The target is a PepSY domain-containing protein from Bacillaceae.

Target sequence: MSKKEEDKIVQRSTQLAKAYFKEKLGYEIIVNKHEFTSRTNGTEIFIYGYEKGDKENKVSATIDYSGDEYKVQMVGIDKKVK

Starting antibody Fv, with each chain numbered sequentially: VH: QVQLVQSGAEVKKPGASVKVSCKASGYTFTDKYIHWVRQAPGQGLEYMGWIDPEDGETNYAQKFQGRVTMTRDTSISTVYMEVRRLRSDDTAVYYCATISSRTSVWGQGTLVTVSS VL: DIVMTQSPSSLSASVGDRVTITCRASQNIINRLHWYQHEPGKAPKLLIYAATNLHGGVTSRFSGSGSGTDFTLTISTLQPEDFATYYCLQNRFFPWTFGGGTKVDIK

Folding the sequences together gives this model.
């Protein structure tokens, strides 16, 4: 996958994650890391960040980018950081 | 151990400015937002806003927008909160704090008295 | 801004009493409600975070309950060191907002 394609997926997935947290959970996030799935032909991107104003409230989203409409597969509000 | 130490008390006249410092220790300075809260005599706690020491981004409660400026100096792990055009109703104890969903560490407070 | 309506504003109680303090949020704040103890001349001290979790080192005489808009702090057996002012804080929506406080005085 080209760097240009990856950057587009990252940008769109970041915006989707931000919108999801705002609309569904009522708070803003700062996205600071992403990871594509390590599987060959995988279509998931993992978005990581934290709540704006509280860096200890870590968050994540798993987004499927395989279709025309990206889908949030799951989200996490990370309570397990030690 | 996380610790916040604030500058000493100040007496100011209306129209002046005050700049309160808050020195952090015991953690990586850029890992936590610094929040500011004040308490006027006989009143409850009033939230003012935050600064992210990592990039200097700030967010102010609307009441303070335009009069309050928060800055930081990462070389000495210190944030500053300045209130301009002081009025008598700005007399308060000002606190800096690291407030998160699970922890809370506060400075000792700085009394700012504004009197004519 | 989210309004935190805290009740009562003051109360008188004796050592050994059970004390309850309430906060009501003007919008749903899930469990983003925290309880602080404030003694004059000292910094505020966190007691309960996320509505129900006892902060480390805080005596188990304190407990919190509630979710959504209605929250309660309970002191099961009031001790001399518990005479202070108590505040709730919501941190779901910016600006974060405190309740008006509850002063617990000696009867």
């Amino acid at each position: 996958m080209s760097k240009k394609e990856e950057d587009k997926i990252v940008q769109r997935s970041t915006q989707l994650a931000k919108a999801y947290f705002k609309e569904k959970l009522g708070y803003e996030i700062i996205v600071n890391k992403h990871e594509f799935t390590s599987r060959t032909n995988g279509t998931e991107i993992f978005i990581y960040g934290y709540e704006k104003g509280d860096k200890e409230n870590k968050v994540s989203a798993t987004i499927d980018y395989s279709g025309d409409e990206y889908k949030v597969q799951m989200v996490g509000i990370d309570k397990k950081v030690k | 151990q996380v610790q916040l130490v604030q500058s000493g008390a100040e007496v100011k006249k209306p129209g002046a400015s005050v700049k309160v410092s808050c020195k952090a220790s015991g953690y990586t300075f850029t890992d936590k937002y610094i929040h500011w809260v004040r308490q006027a005599p006989g009143q409850g706690l009033e939230y003012m806003g935050w600064i992210d020491p990592e990039d200097g981004e700030t967010n102010y409660a609307q009441k303070f927008q335009g009069r309050v400026t928060m800055t930081r100096d990462t070389s000495i792990s210190t944030v500053y909160m300045e209130v301009r055009r002081l009025r008598s109703d700005d007399t308060a104890v000002y606190y800096c704090a690291t407030i998160s969903s699970r922890t809370s560490v506060w400075g000792q407070g700085t009394l700012v008295t504004v009197s004519s | 801004d989210i309004v935190m309506t805290q009740s009562p504003s003051s109360l008188s109680a004796s050592v050994g009493d059970r004390v309850t303090i309430t906060c009501r949020a003007s919008q749903n704040i899930i469990n983003r409600l925290h309880w602080y103890q404030h003694e004059p001349g000292k910094a505020p001290k966190l007691l309960i975070y996320a509505a129900t979790n006892l902060h480390g080192g805080v005596t188990s005489r304190f407990s919190g309950s509630g979710s959504g808009t209605d929250f309660t702090l309970t002191i099961s057996t009031l001790q001399p060191e518990d005479f202070a002012t108590y505040y709730c804080l919501q941190n779901r929506f910016f600006p974060w907002t405190f309740g008006g406080g509850t002063k617990v005085d000696i009867k």

Every structure and binding outcome described here comes from a computer prediction, and none is a measurement.

We begin with heavy T98I/light N31A. Heavy Thr98 sits in CDR-H3 and light Asn31 in CDR-L1, and neither has a steady contact with the target. The variant is a better predicted binder, and we carry both mutations forward. The new side chains make no steady contact either, but their surroundings shift. Hydrogen bonds appear from heavy Ser100 to target Asp54, from the heavy Thr103 backbone to target Glu56, and from light Arg32 to target Tyr27. Heavy Tyr33 loses its bond to the target Gly53 backbone, and heavy Glu57 its salt bridge to target Lys52. The effect is probably indirect, and we cannot assign it to either mutation.

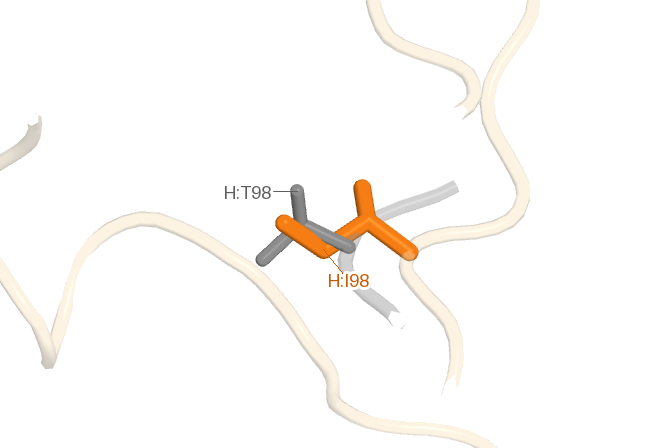
Heavy T98I, with no target residue near enough to draw; close-ups show the old side chain in gray, the new in orange and target residues in blue. Only one of the repeated predictions is pictured each time, with dashes for its possible hydrogen bonds; the text goes by what most predictions agree on, which may be fewer bonds.

Now take heavy Y33M. Tyr33, in CDR-H1, lies against target Tyr50 and the loop from Lys52 to Lys55. The mutation is computed to be strongly unfavorable, and the antibody can no longer be placed with confidence. A flexible methionine probably cannot stand in for the broad, flat ring on which this loop rests.

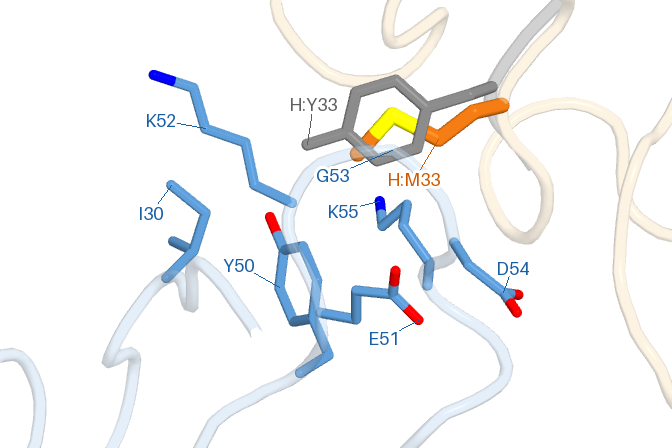
Heavy Y33M with target Ile30 and Tyr50 through Lys55.

Heavy D52E lengthens an acid in CDR-H2, where Asp52 forms a salt bridge with target Lys55. This is predicted to strengthen binding, and the variant becomes the best design so far. Glu52 keeps the bridge and also packs against the lysine, while heavy Lys32 now presses on target Glu56. The extra methylene seems to add contact surface while preserving the charge pair.

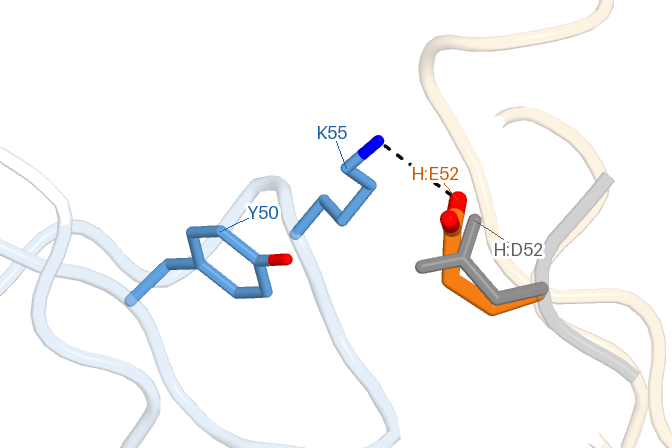
Heavy D52E with target Tyr50 and Lys55.

Next comes heavy E52D/light N91D. Heavy Glu52 pairs with target Lys55, and light Asn91, in CDR-L3, hydrogen-bonds to target Glu51. The combination is expected to hurt badly, and no reliable complex emerges. Aspartate at heavy 52 was compatible with the earlier complexes, so suspicion falls on light Asp91, which would set one negative charge against another.

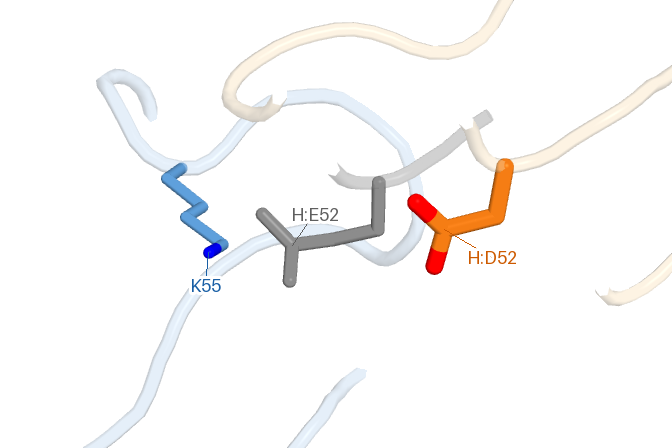
Heavy E52D with target Lys55.

In CDR-H3, heavy S100R replaces a serine that hydrogen-bonds to target Asp54 and Glu56. The variant is a far poorer predicted binder, with no dependable docking position. Arginine looks attractive beside two acids, but the site probably fits a short hydroxyl and lacks room for a long side chain, whatever its charge.

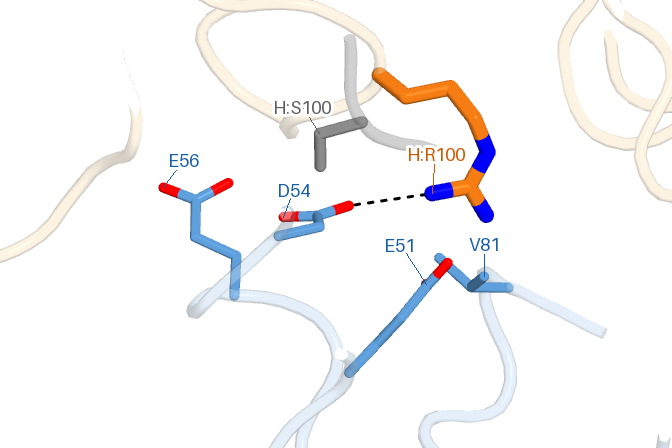
Heavy S100R with target Glu51, Asp54, Glu56 and Val81.

Consider heavy E52D/light I30L. Heavy Glu52 engages target Lys55, and light Ile30, in CDR-L1, rests on target Leu25 at the end of a helix. Together the mutations are predicted to weaken binding considerably. Asp52 retains the salt bridge without the packing, and Leu30 still meets target Leu25. Heavy Lys32 stops packing on target Glu56, and light Asn91 loses its bond to target Glu51. Undoing the glutamate plausibly explains part of the loss, and leucine's different branching may add to it.

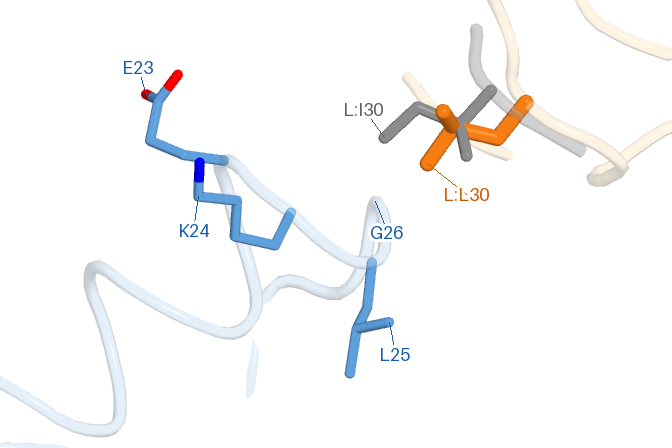
Light I30L with target Glu23, Lys24, Leu25 and Gly26.

Heavy E52K/light N91Y alters the partners of target Lys55 and Glu51, respectively. The pair is predicted to be highly deleterious, and the model cannot settle on a bound arrangement. Lysine at heavy 52 would face another lysine, and tyrosine may be too bulky at light 91. Either could be enough.

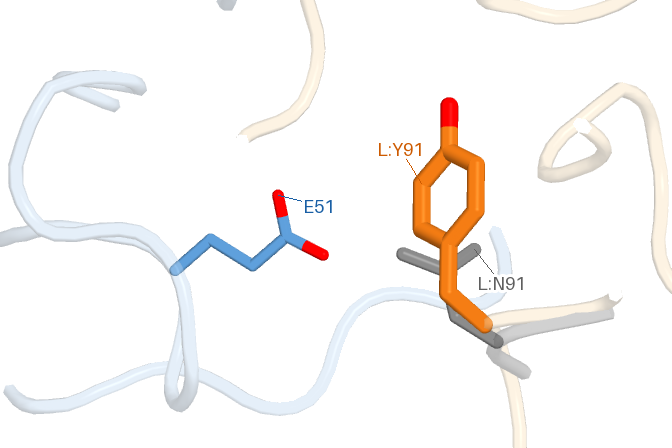
Light N91Y with target Glu51, the variant overlaid on the earlier design's pose.

Heavy S100G removes the hydroxyl that bonds to target Asp54 and Glu56. This is expected to hurt. Gly100 only grazes target Asp54, although the heavy Ser101 backbone picks up a hydrogen bond to it. Heavy Lys32 and Tyr33 give up some packing, and heavy Arg102 loses its bond to the target Lys79 backbone. Glycine evidently fits, but the serine's hydrogen bonds seem to help hold the neighborhood together.

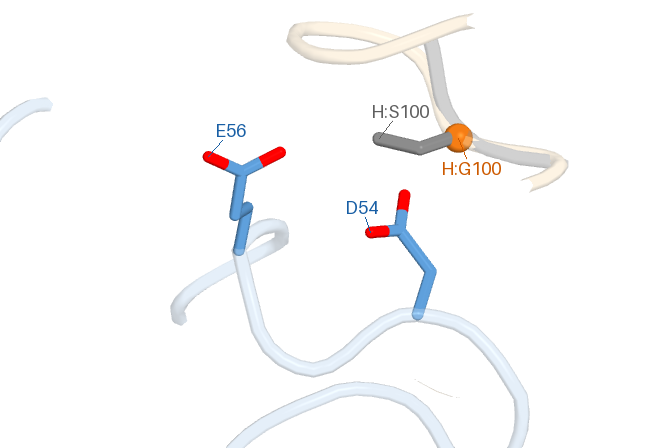
Heavy S100G with target Asp54 and Glu56.

With heavy S100M/light I30V, we change that same serine and the isoleucine resting on target Leu25. The result is a much poorer predicted binder whose placement is uncertain. Methionine adds bulk and cannot reproduce the serine's bonds to the acids, while valine shortens a hydrophobic contact. We cannot separate the two effects.

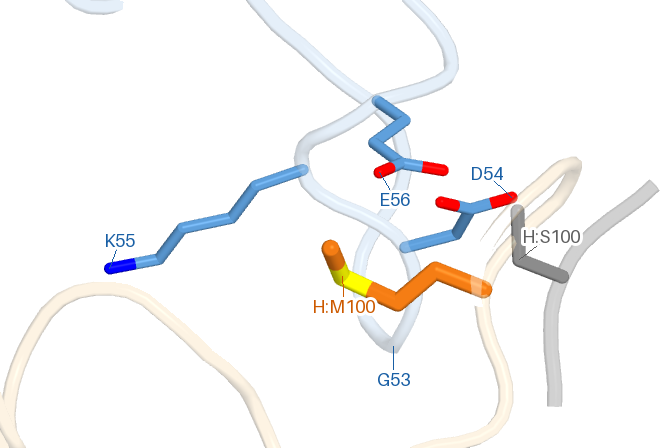
Heavy S100M with target Gly53, Asp54, Lys55 and Glu56.

Light R32N concerns a CDR-L1 arginine that packs against target Gly26 and Tyr27, hydrogen-bonds to that tyrosine and forms a salt bridge with target Glu51. The mutation is computed to be very unfavorable. Asn32 keeps the contacts with Tyr27 but loses Gly26 and Glu51. Heavy Lys32 also loses its packing on target Glu56, and heavy Arg102 its bond to target Lys79. Spanning the target's loop and strand probably takes both arginine's length and its charge.

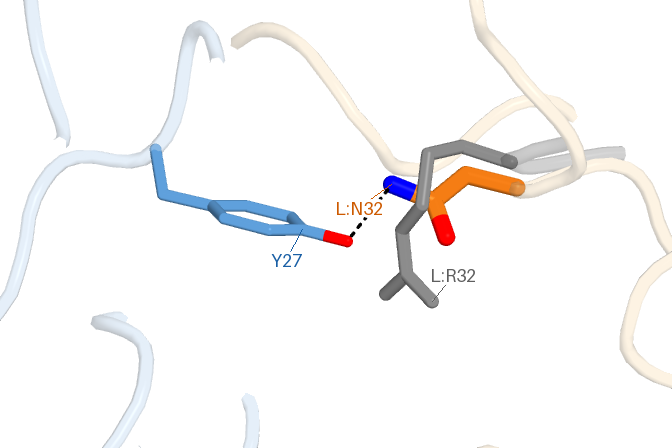
Light R32N with target Tyr27, the old binder overlaid on the new pose.

Heavy I99L/S104T makes two conservative changes in CDR-H3. Ile99 only brushes target Gly53 and Asp54, and Ser104 has no steady target contact. The variant is predicted to weaken binding sharply. Neither new residue holds a contact with the target. Among other shifts, heavy Tyr33 regains its bond to target Gly53, but heavy Ser100 loses its bond to target Asp54, and heavy Arg102 its bond to target Lys79. Direct contacts do not explain the loss; the mutations may reshape the loop.

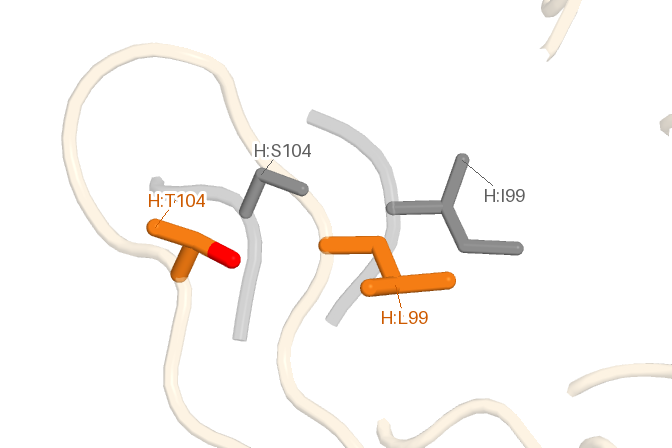
Heavy I99L/S104T, with no target residue within drawing range.

In heavy Y33E/S100V, we replace the ring under the target's Lys52 to Lys55 loop and the hydroxyl that bonds to its Asp54 and Glu56. This is expected to hurt severely, and the prediction offers no trustworthy complex. Glutamate lacks the flat surface and brings charge near target Asp54, while valine's side chain cannot hydrogen-bond. Both may contribute.

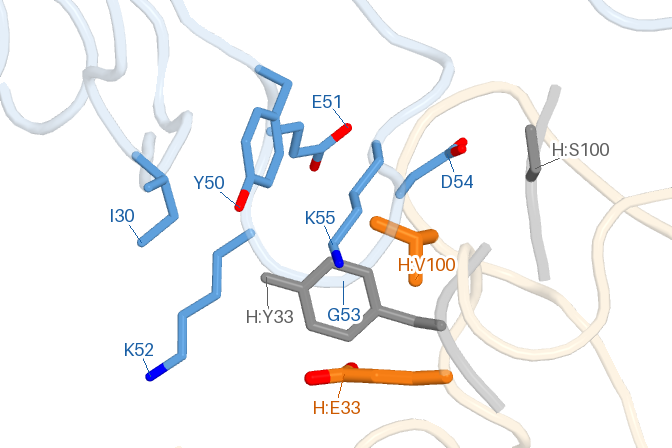
Heavy Y33E/S100V with target Ile30 and Tyr50 through Lys55.

Heavy Y33I/light I30V puts branched hydrophobic residues in place of the same tyrosine and of the isoleucine against target Leu25. These mutations are predicted to be strongly deleterious, leaving the binding mode unresolved. As with methionine, hydrophobicity alone seems insufficient at heavy 33, though the valine may share the blame.

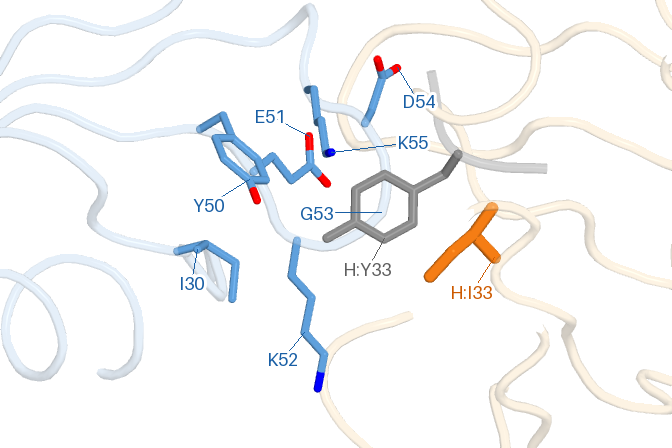
Heavy Y33I with target Ile30 and Tyr50 through Lys55.

Heavy Y33E/S101W changes the tyrosine beneath the target loop along with a CDR-H3 serine that lightly touches target Asp54 and Asp78. The variant is a far poorer predicted binder and has no convincing position on the target. Losing the ring could account for this, so we learn little about tryptophan at heavy 101.

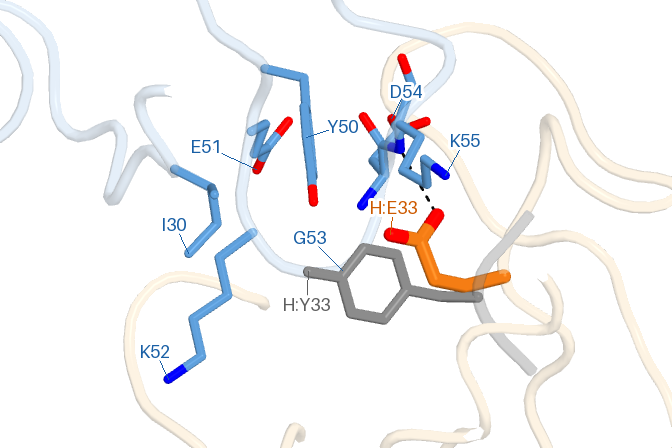
Heavy Y33E with target Ile30 and Tyr50 through Lys55.

We turn to light Y49A/R92K. Framework Tyr49 just reaches target Asp78, and Arg92, in CDR-L3, lies against target Gly26. The pair is computed to be markedly unfavorable. Ala49 has no steady contact, and Lys92 only skims target Leu25 and Gly26. Heavy Tyr33, Trp50 and Glu57 gain contacts with target Gly53 or Lys52, while heavy Lys32, Ser100 and Thr103 lose some with target Asp54 or Glu56. The antibody may have shifted, through loss of the ring, of arginine's flat tip, or of both.

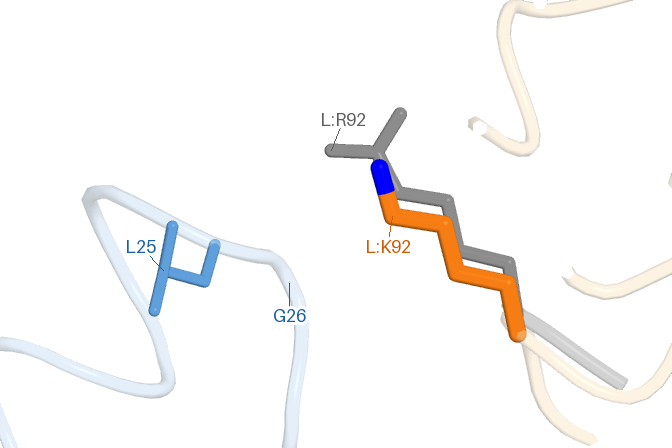
Light R92K with target Leu25 and Gly26, the old binder overlaid on the new pose.

Now look at heavy T30I/light I30W. Heavy Thr30, in CDR-H1, hydrogen-bonds through its backbone to target Lys55, and light Ile30 sits on target Leu25. The variant is predicted to weaken binding greatly, and its docking is unreliable. A backbone bond could in principle survive the substitution, so crowding by tryptophan at the helix end is a plausible, though untested, cause.

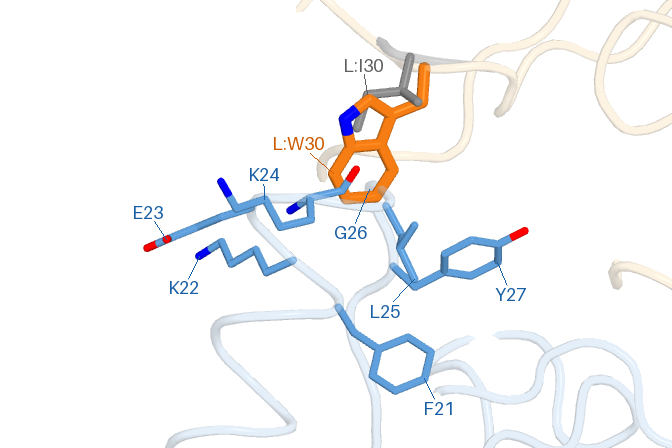
Light I30W with target Phe21 through Tyr27, the variant overlaid on the earlier design's pose.

Light A31N/W96R restores the original asparagine where Ala31 has no steady contact, and replaces a CDR-L3 tryptophan that packs on target Gly53. This is predicted to be beneficial, and the variant becomes the best design so far. Arg96 hydrogen-bonds to the Gly53 backbone, and so, once again, does heavy Tyr33, although heavy Lys32 stops packing on target Glu56. Asn31 remains without a steady contact. Glycine leaves its backbone accessible, so arginine as a donor is an appealing explanation, but the two mutations were not tried separately.

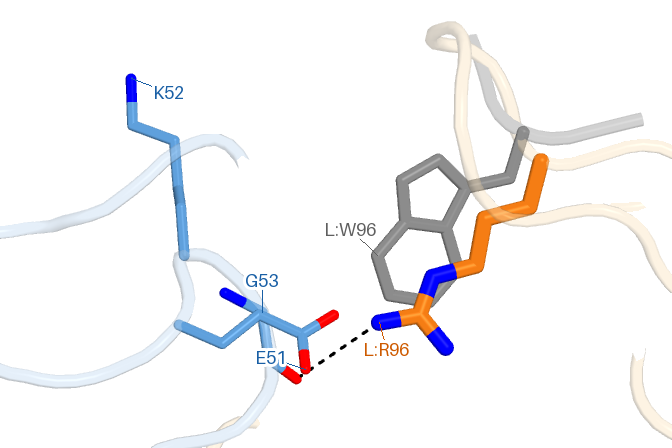
Light W96R with target Glu51, Lys52 and Gly53.

Heavy Y33V/light R32V changes the tyrosine that supports the target loop and bonds to its Gly53, plus the arginine that engages target Gly26, Tyr27 and Glu51. This is expected to hurt a great deal, and no credible complex forms. Valine probably lacks the reach and polar groups for either job, consistent with the single mutations at both positions.

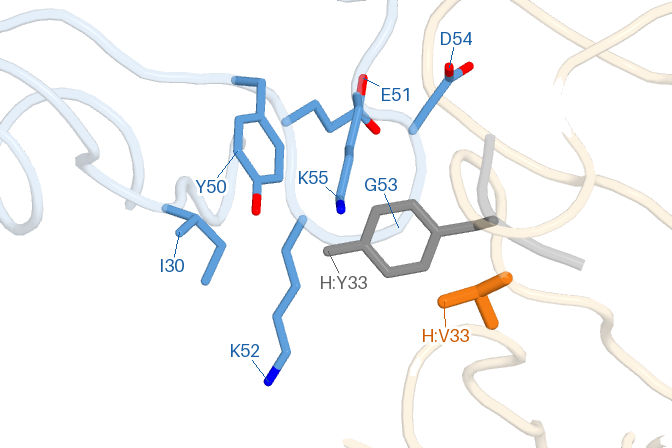
Heavy Y33V with target Ile30 and Tyr50 through Lys55.

The best design overall therefore carries heavy D52E/T98I and light W96R, with light Asn31 back as it began. It is a far better predicted binder than the starting antibody, and its interface is modelled with confidence.

Final sequence: VH: QVQLVQSGAEVKKPGASVKVSCKASGYTFTDKYIHWVRQAPGQGLEYMGWIEPEDGETNYAQKFQGRVTMTRDTSISTVYMEVRRLRSDDTAVYYCAIISSRTSVWGQGTLVTVSS VL: DIVMTQSPSSLSASVGDRVTITCRASQNIINRLHWYQHEPGKAPKLLIYAATNLHGGVTSRFSGSGSGTDFTLTISTLQPEDFATYYCLQNRFFPRTFGGGTKVDIK

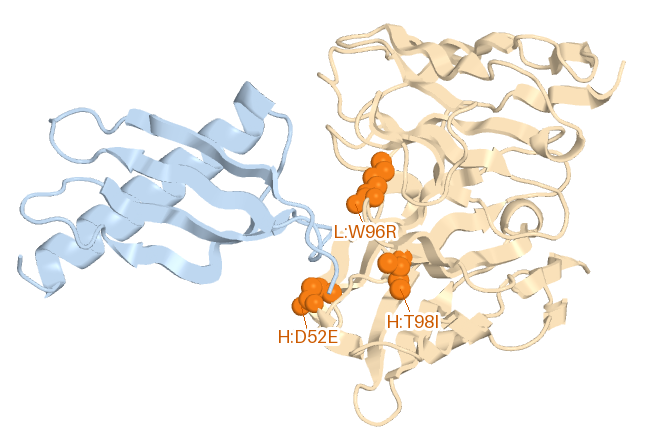
The whole final complex, with the target in pale blue, the binder in pale orange and the side chains that differ from the start as orange spheres.

So what does this target want? The predictions favor a binder built around its loop from Lys52 to Glu56. Heavy 33 calls for tyrosine's broad ring, and heavy Tyr33, heavy His35 and light Arg96 all offer hydrogen bonds to the target Gly53 backbone. Target Lys55 is met by acids at heavy 52 and 54, with glutamate preferred to aspartate at 52. Target Asp54 and Glu56 favor a small hydroxyl at heavy 100, supported by heavy Lys32, Ser101 and Thr103, while heavy Arg102 covers target Lys79 through Val81.

On the light chain, the predictions favor a long, positive arginine at 32, reaching target Tyr27 and Glu51. With less certainty, because they were changed only in pairs, they favor keeping Ile30 against target Leu25, neutral Asn91 beside target Glu51, Arg92 over target Gly26, and framework Tyr49. They argue against removing the ring at heavy 33, enlarging heavy 100, shortening light 32, or facing target Lys55 or Glu51 with a like charge. They also advise care with CDR-H3 residues that scarcely meet the target, where even conservative changes accompany a large loss in predicted binding.